# Changing a minibinder against a DUF559 protein

The target is a DUF559 domain-containing protein from Pseudomonadota.

Target sequence: MRREPTEAQAEIWSMVRGQRLGGLKFKRQEQLGDYIVDFVCFGSRLIVEADGSQHAESASDAVRDGWLQVQGFRVLRFWNNDILKNPEGVARVILDAAQPPLPNPSPTAGERQ

Starting binder sequence: SIYEVYMKAKRELNALANSNDLAEAEKYPALVEKYKGEKSYDRPMKPQFKQYKPIIEARKAELKAAAAQ

Here is the predicted structure of the unmutated complex.
């Protein structure tokens, strides 16, 4: 039941499984504290989620995202329609978001893969 | 496309973060207002704006300190 992915979640998994998106390793339905996230890349500390809601974020979503951000994760959400209608664009945003924001990231250079 | 809007915003955020002009670096609130109307702002662009904000604030502080000399 809860293991049945939505169509949008299946599309994201198809993009990222087997390290096919830029060599990034995503896990799906991963537990972080008390929360289960749709997709997480620990190497880039990026969480990706599909959202079917078109209404404003709930207070519980804000608490959850705040906790995840304190743990050092960025939470990247996409509307389901964007995932299904523009999968290539979504994949390119995910790939970009997983990279450092500046072209010269010297401070972390001592931590090699 | 969602990627094109995302990257346009990223390029504009980078320009503020790397500006040598305090007036330019101070445009972050206006840039937020420019993109707040986009359907894709709340998903997925907002985390990108959050990521750049402290970088831009640090740059503003550097430029203010230089101007005070």
């Amino acid at each position: 039941m809860r293991r049945e992915p939505t169509e949008a979640q299946a599309e994201i998994w198809s993009m990222v499984r087997g390290q096919r998106l830029g060599g990034l390793k995503f896990k799906r339905q991963e537990q972080l504290g008390d929360y289960i996230v749709d997709f997480v890349c620990f190497g880039s500390r990026l969480i990706v989620e599909a959202d079917g809601s078109q209404h404003a974020e709930s207070a519980s979503d804000a608490v959850r995202d705040g906790w995840l951000q304190v743990q050092g994760f960025r939470v990247l959400r996409f509307w389901n329609n964007d995932i299904l209608k523009n999968p290539e664009g979504v994949a390119r945003v995910i790939l970009d978001a997983a990279q450092p924001p500046l072209p010269n990231p010297s401070p972390t250079a001592g931590e090699r893969q | 496309s969602i990627y094109e809007v995302y990257m346009k915003a990223k390029r504009e955020l980078n320009a503020l973060a790397n500006s040598n002009d305090l007036a330019e670096a101070e445009k972050y609130p206006a840039l937020v207002e420019k993109y707040k109307g986009e359907k894709s702002y709340d998903r997925p662009m907002k985390p990108q704006f959050k990521q750049y904000k402290p970088i831009i604030e640090a740059r503003k502080a550097e430029l203010k300190a230089a101007a005070a000399q």

All structures and binding effects described here are computed predictions, and nothing has been measured.

1. What does Y6E do in the binder's first helix? Prediction: the modelled interaction gets much weaker. In the starting design, which serves as the template, binder Tyr6 rests against target Val93 and Asp96 and forms a hydrogen bond with Asp96. With glutamate there, the model cannot place the binder reliably, so there are no new contacts to inspect. A likely explanation is that the change removes a broad ring from the target helix and brings a negative charge close to an aspartate. The template keeps Tyr6.

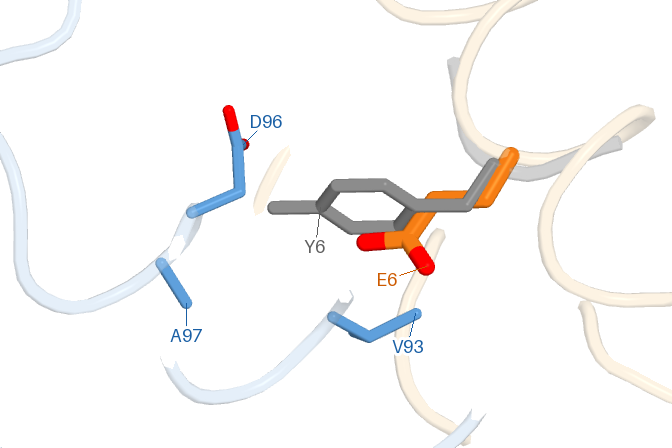
Y6E laid onto the template's pose near target Val93, Asp96 and Ala97, with the old side chain in gray, the new one in orange and target residues in blue. Only one of the repeated predictions is pictured each time, with dashes for its possible hydrogen bonds; the text follows the consensus of the predictions, so the two can differ.

2. What happens when Y6R is paired with M7Q? Prediction: this candidate is far less likely to bind, by the model. Arginine could in principle pair with target Asp96, but no dependable bound arrangement emerges. Binder Met7 only grazes Asp96 in the template, so suspicion falls on the loss of Tyr6, although the two changes are not separated. With both charges faring poorly at position 6, the ring's shape and hydroxyl may be what suits this site. Neither change is kept.

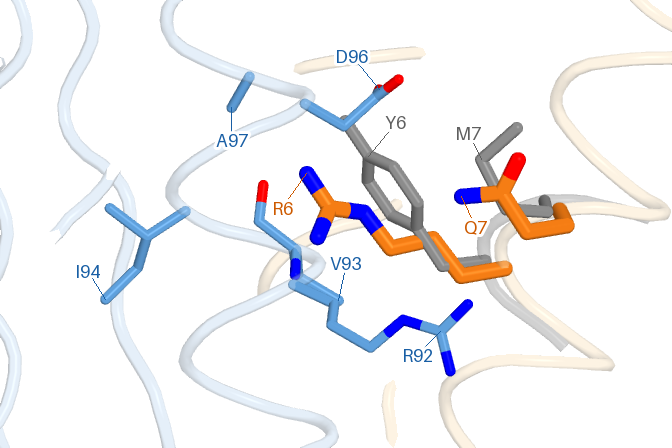
Y6R and M7Q laid onto the template's pose, with target Arg92, Val93 and Asp96 among the residues shown.

3. How does the binder respond to Y3L together with Y6S? Prediction: the pair is expected to destabilize the complex greatly. In the template, binder Tyr3 covers target Gly89, Arg92 and Val93, and Tyr6 continues along the same target helix. Leucine and serine replace both rings with smaller side chains, and the binder's position becomes uncertain. The result fits the earlier losses at position 6, but the share due to Y3L is unknown. The template stays as it is.

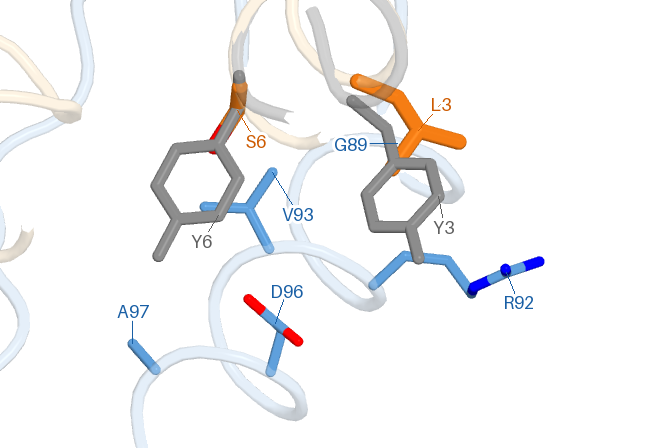
Y3L and Y6S beside target Gly89, Arg92, Val93, Asp96 and Ala97.

4. What is the effect of Y3I alone? Prediction: computed binding is weaker. Target Gly89 has no side chain, which leaves room for the flat ring of binder Tyr3 to lie against the helix. Isoleucine is hydrophobic, but it is shorter and branches next to the backbone, so it may fit this surface poorly. That remains an inference, since the candidate yields no trustworthy complex. Tyr3 is retained.

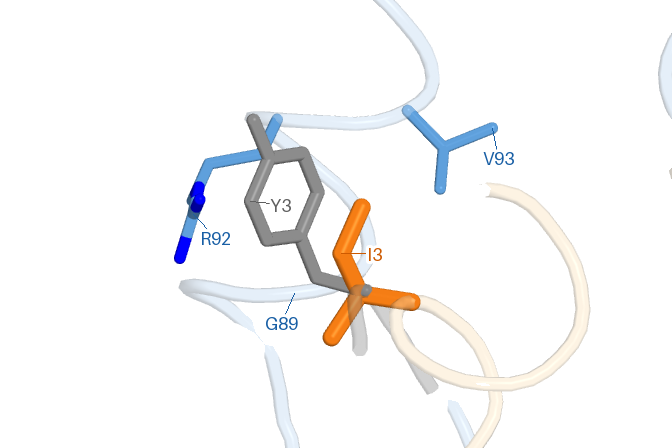
Y3I next to target Gly89, Arg92 and Val93.

5. What do R43W and Y52I do in the binder's third helix? Prediction: the modelled effect is negative. Binder Arg43 lies along the target strand bearing Arg77, Phe78 and Trp79 and forms a salt bridge with target Asp51, while binder Tyr52 meets Pro101 in a target loop. Tryptophan cannot make that salt bridge and may be too bulky beside the strand, and isoleucine offers the proline no ring. The model settles on no clear binding mode, and either change could be responsible. Both are dropped.

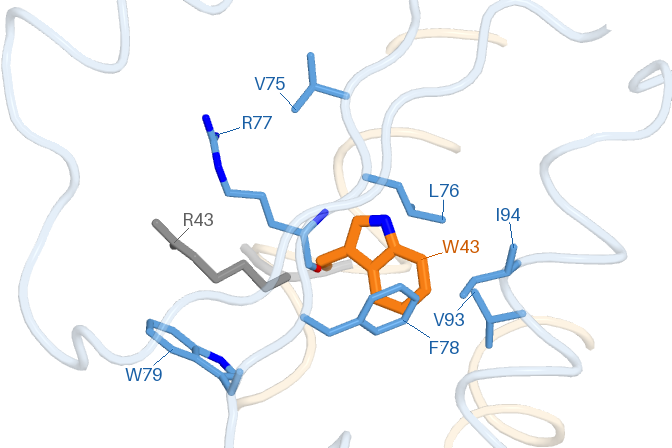
R43W laid onto the template's pose, near target Leu76, Arg77, Phe78 and Trp79.

6. What follows when Y3D puts an acid on the first helix? Prediction: expected binding is about the same. Binder Asp3 still touches target Gly89 and Arg92, gives up Val93 and gains a salt bridge with Arg92. The binder also shifts: its Ile55 reaches target Pro101, its Ile2 leaves target Gly89, and its Tyr6 loses the hydrogen bond to target Asp96. These gains and losses plausibly cancel, and the charge pair may explain why aspartate is tolerated where isoleucine is not. The template is unchanged.

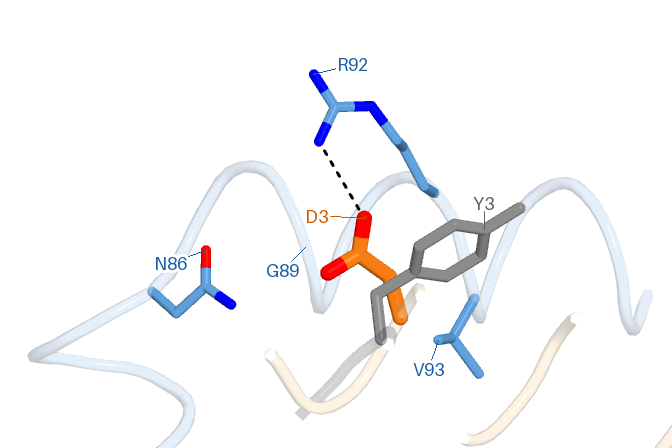
Y3D with target Asn86, Gly89, Arg92 and Val93.

7. How does Y52F, which removes a single hydroxyl, affect the complex? Prediction: the modelled interaction holds roughly level. Binder Tyr52 sits against target Pro101, whereas Phe52 has no consistent partner on the target. Losing the contact at so little cost suggests that it contributes little in this template. Tyr52 stays in place.

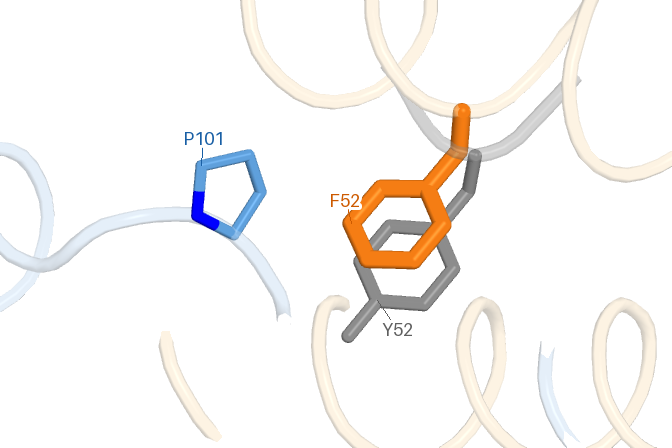
Y52F near target Pro101.

8. What does K10A do on the first helix? Prediction: the binder becomes less likely to bind, by the model. Binder Lys10 lies against target Asp96 and forms a salt bridge with it, so this one aspartate is held by both Lys10 and Tyr6. Alanine suits a helix but has neither the reach nor the charge of lysine, and the candidate cannot be positioned with confidence. The lost charge pair is the probable cause, and the template keeps Lys10.

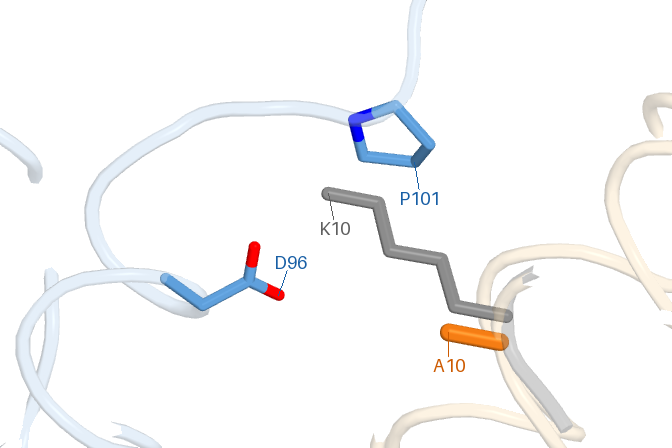
K10A with target Asp96 and Pro101.

9. What comes of combining K39Q and R43D? Prediction: modelled binding is weaker. Lys39, in a binder loop, makes a backbone hydrogen bond to target Trp79, and binder Arg43 pairs with target Asp51. The changes remove two positive charges and may set an aspartate against Asp51, where repulsion would be expected. With no reliable structure and two changes at once, the cause stays open. Neither is carried forward.

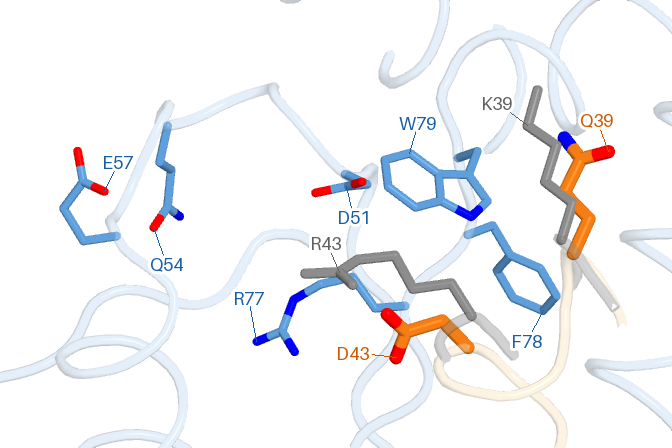
R43D and K39Q, with target Asp51, Arg77, Phe78 and Trp79 among the residues drawn.

10. How do K10M and Q51H fare together? Prediction: they are expected to destabilize the complex. Methionine has much of lysine's length but cannot form the salt bridge to target Asp96. On the third helix, binder Gln51 touches target Arg74 and Pro101, and histidine puts a stiffer ring there. The candidate's placement is too uncertain to show contacts. Given K10A, the missing charge could be enough to explain the outcome, leaving the effect of Q51H unknown. The template takes neither change.

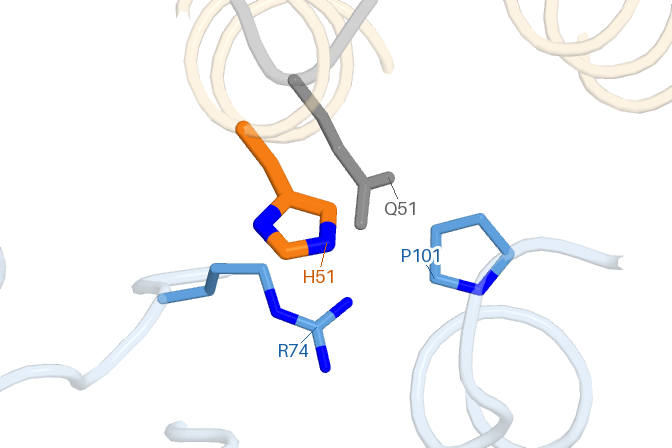
Q51H beside target Arg74 and Pro101.

11. What happens when R43G removes that side chain altogether? Prediction: computed binding is stronger. The salt bridge to target Asp51 and the packing along the strand disappear, and binder Gly43 only brushes target Arg77. The binder moves, however: its Pro44 trades target Leu76 for Val93, and its Ile55 comes to rest on target Pro101. One reading is that having no side chain here lets the third helix seat better, which would also fit the poorer candidates carrying tryptophan or aspartate. A residue with many contacts can still be worth replacing. This candidate becomes the template.

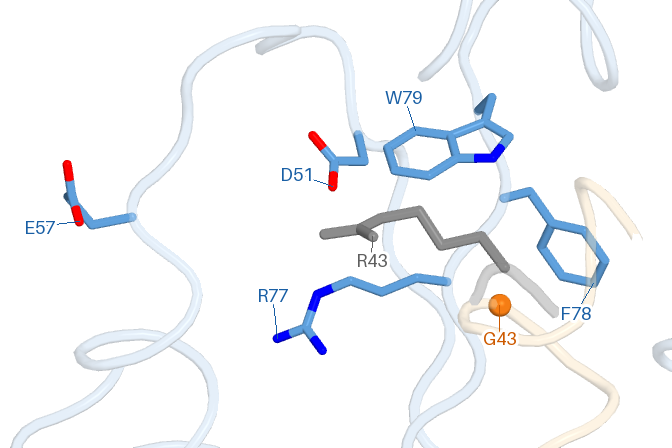
R43G with target Asp51, Glu57, Arg77, Phe78 and Trp79.

12. What do M7V and K39E do to this template? Prediction: the modelled interaction gets weaker. Binder Lys39 now lies against target Trp79 and forms a salt bridge with target Asp82, in addition to its backbone hydrogen bond. Glu39 keeps only a glancing contact with Trp79, and binder Tyr6 loses its hydrogen bond to target Asp96. Position 7 hardly reaches Asp96 as either methionine or valine. The charge reversal near Asp82 therefore looks the likelier cause, though valine could also disturb the first helix. Both changes are set aside.

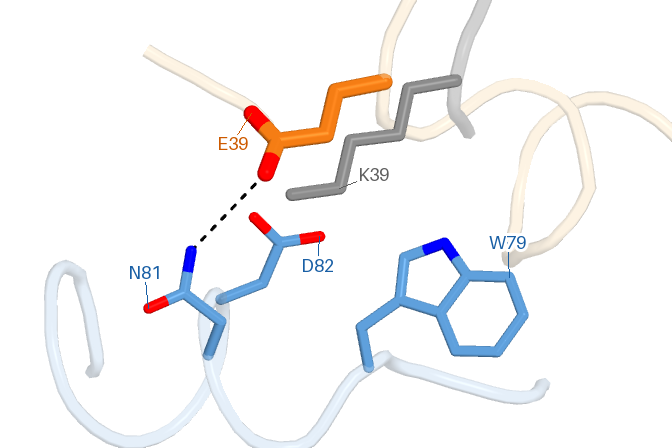
K39E near target Trp79, Asn81 and Asp82.

13. What is the effect of M45L with K50E, both on the third helix? Prediction: the computed effect is positive. Binder position 45 has no lasting contact with the target before or after, and position 50 only skims target Gln69 in either form. The contacts do not explain the gain, and neither change can be credited alone. Both join Gly43 in the template.

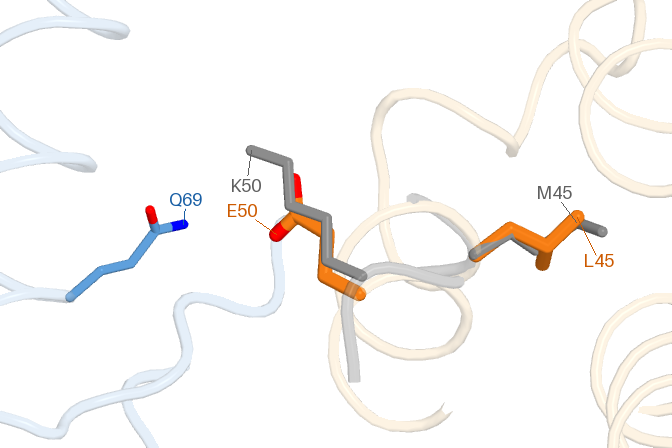
K50E and M45L, shown with target Gln69.

14. How does P44V, next to the glycine, affect binding? Prediction: it is expected to stabilize the complex greatly. Binder Pro44 touches target Phe78 and Val93, and Val44 keeps only Phe78. The new interaction appears next door, where binder Gly43 forms a backbone-to-backbone hydrogen bond with target Arg77. Proline's ring restricts the main chain, so replacing it plausibly lets this segment line up with the target strand while valine preserves a hydrophobic contact. Val44 is carried into the template.

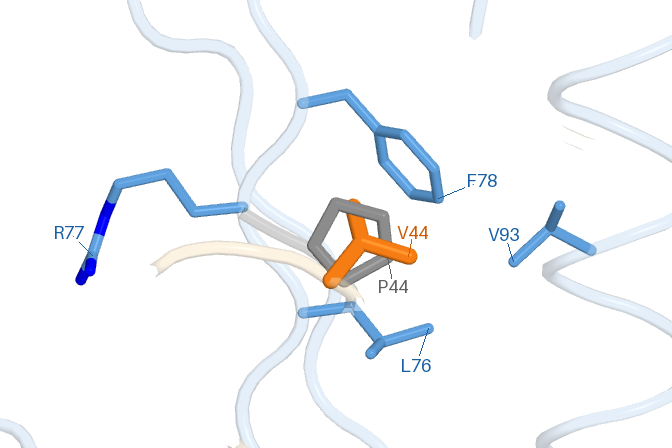
P44V among target Leu76, Arg77, Phe78 and Val93.

15. What results from K10E combined with N14M? Prediction: by the model, binding becomes far less likely. The salt bridge from binder Lys10 to target Asp96 is gone, as is the faint contact between binder Asn14 and target Asn104. Neither new side chain engages the target consistently. Putting an acid near Asp96 is the probable cause, in line with the other changes at position 10, although N14M may contribute. The template is left alone.

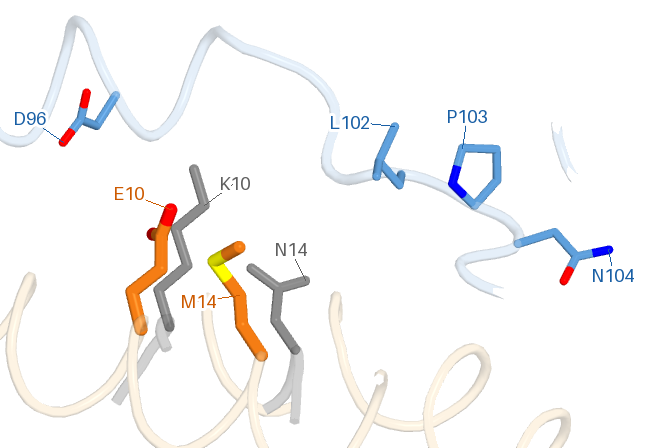
K10E and N14M with target Asp96, Leu102, Pro103 and Asn104.

16. What does K10L do by itself? Prediction: modelled binding is much weaker. Leucine favors helices and offers hydrophobic surface, but it cannot pair with target Asp96, and the model finds no convincing way to seat the binder. Every replacement tried at position 10 removes the positive charge and comes with a loss, which suggests that the salt bridge is what matters. Lys10 remains.

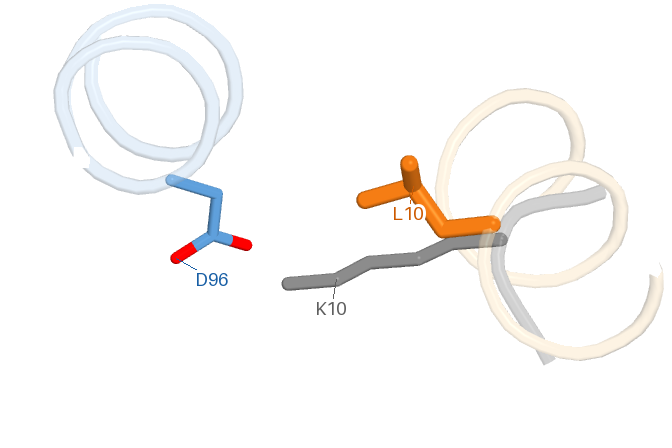
K10L beside target Asp96.

17. What happens when E50F puts an aromatic ring on the third helix? Prediction: the computed effect is about neutral. Binder Glu50 makes only marginal contact with target Gln69, and Phe50 finds no steady partner. Position 50 appears to lie at the rim of the interface, where quite different side chains are tolerated. The template keeps Glu50.

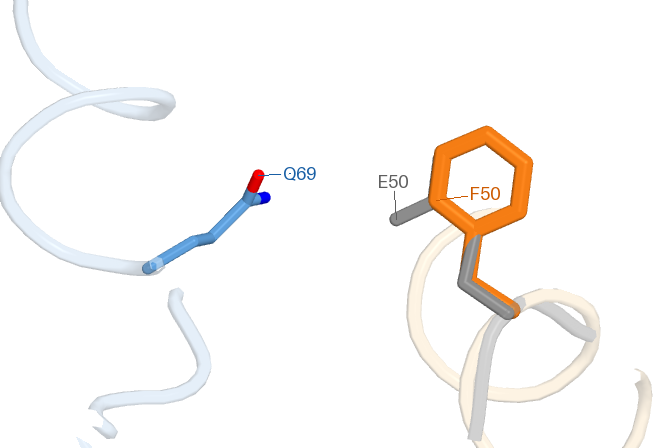
E50F near target Gln69.

The best design overall is candidate 14, which carries R43G, P44V, M45L and K50E. Its predicted binding is much stronger than that of the starting design, and the model is confident about its interface.

Final binder sequence: SIYEVYMKAKRELNALANSNDLAEAEKYPALVEKYKGEKSYDGVLKPQFEQYKPIIEARKAELKAAAAQ

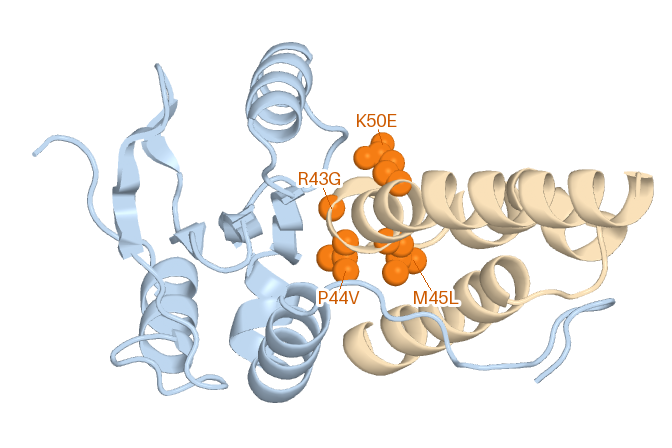
The whole final complex, with the target in pale blue, the binder in pale orange and the side chains that differ from the start as orange spheres.

On the binder's first helix, the predictions favor tyrosine at position 6 and lysine at position 10. Together they hold target Asp96 through a hydrogen bond and a salt bridge, while the ring covers target Val93. Position 3 accepts either tyrosine lying over target Gly89 or aspartate paired with target Arg92. Along the target strand, the model prefers glycine at binder position 43 and valine at 44, a combination that gives a backbone hydrogen bond to target Arg77 and hydrophobic contact with Phe78. Lysine also seems preferable at binder position 39, near target Trp79 and Asp82, though that evidence comes only from paired changes.

Other binder residues complete the modelled interface without having been varied: Ile2 on target Phe78 and Gly89, Asn18 on target Asn104, Pro47 on target Leu76, and Ile55 on target Pro101. Binder Gln51 forms a hydrogen bond with target Arg74 but is never changed alone, while positions 50 and 52 each tolerate phenylalanine. The predictions argue against charged or small residues at binder position 6, neutral or acidic ones at 10, isoleucine at 3, and arginine at 43 or proline at 44. With less certainty, they also discourage an acid at 39 and tryptophan or aspartate at 43.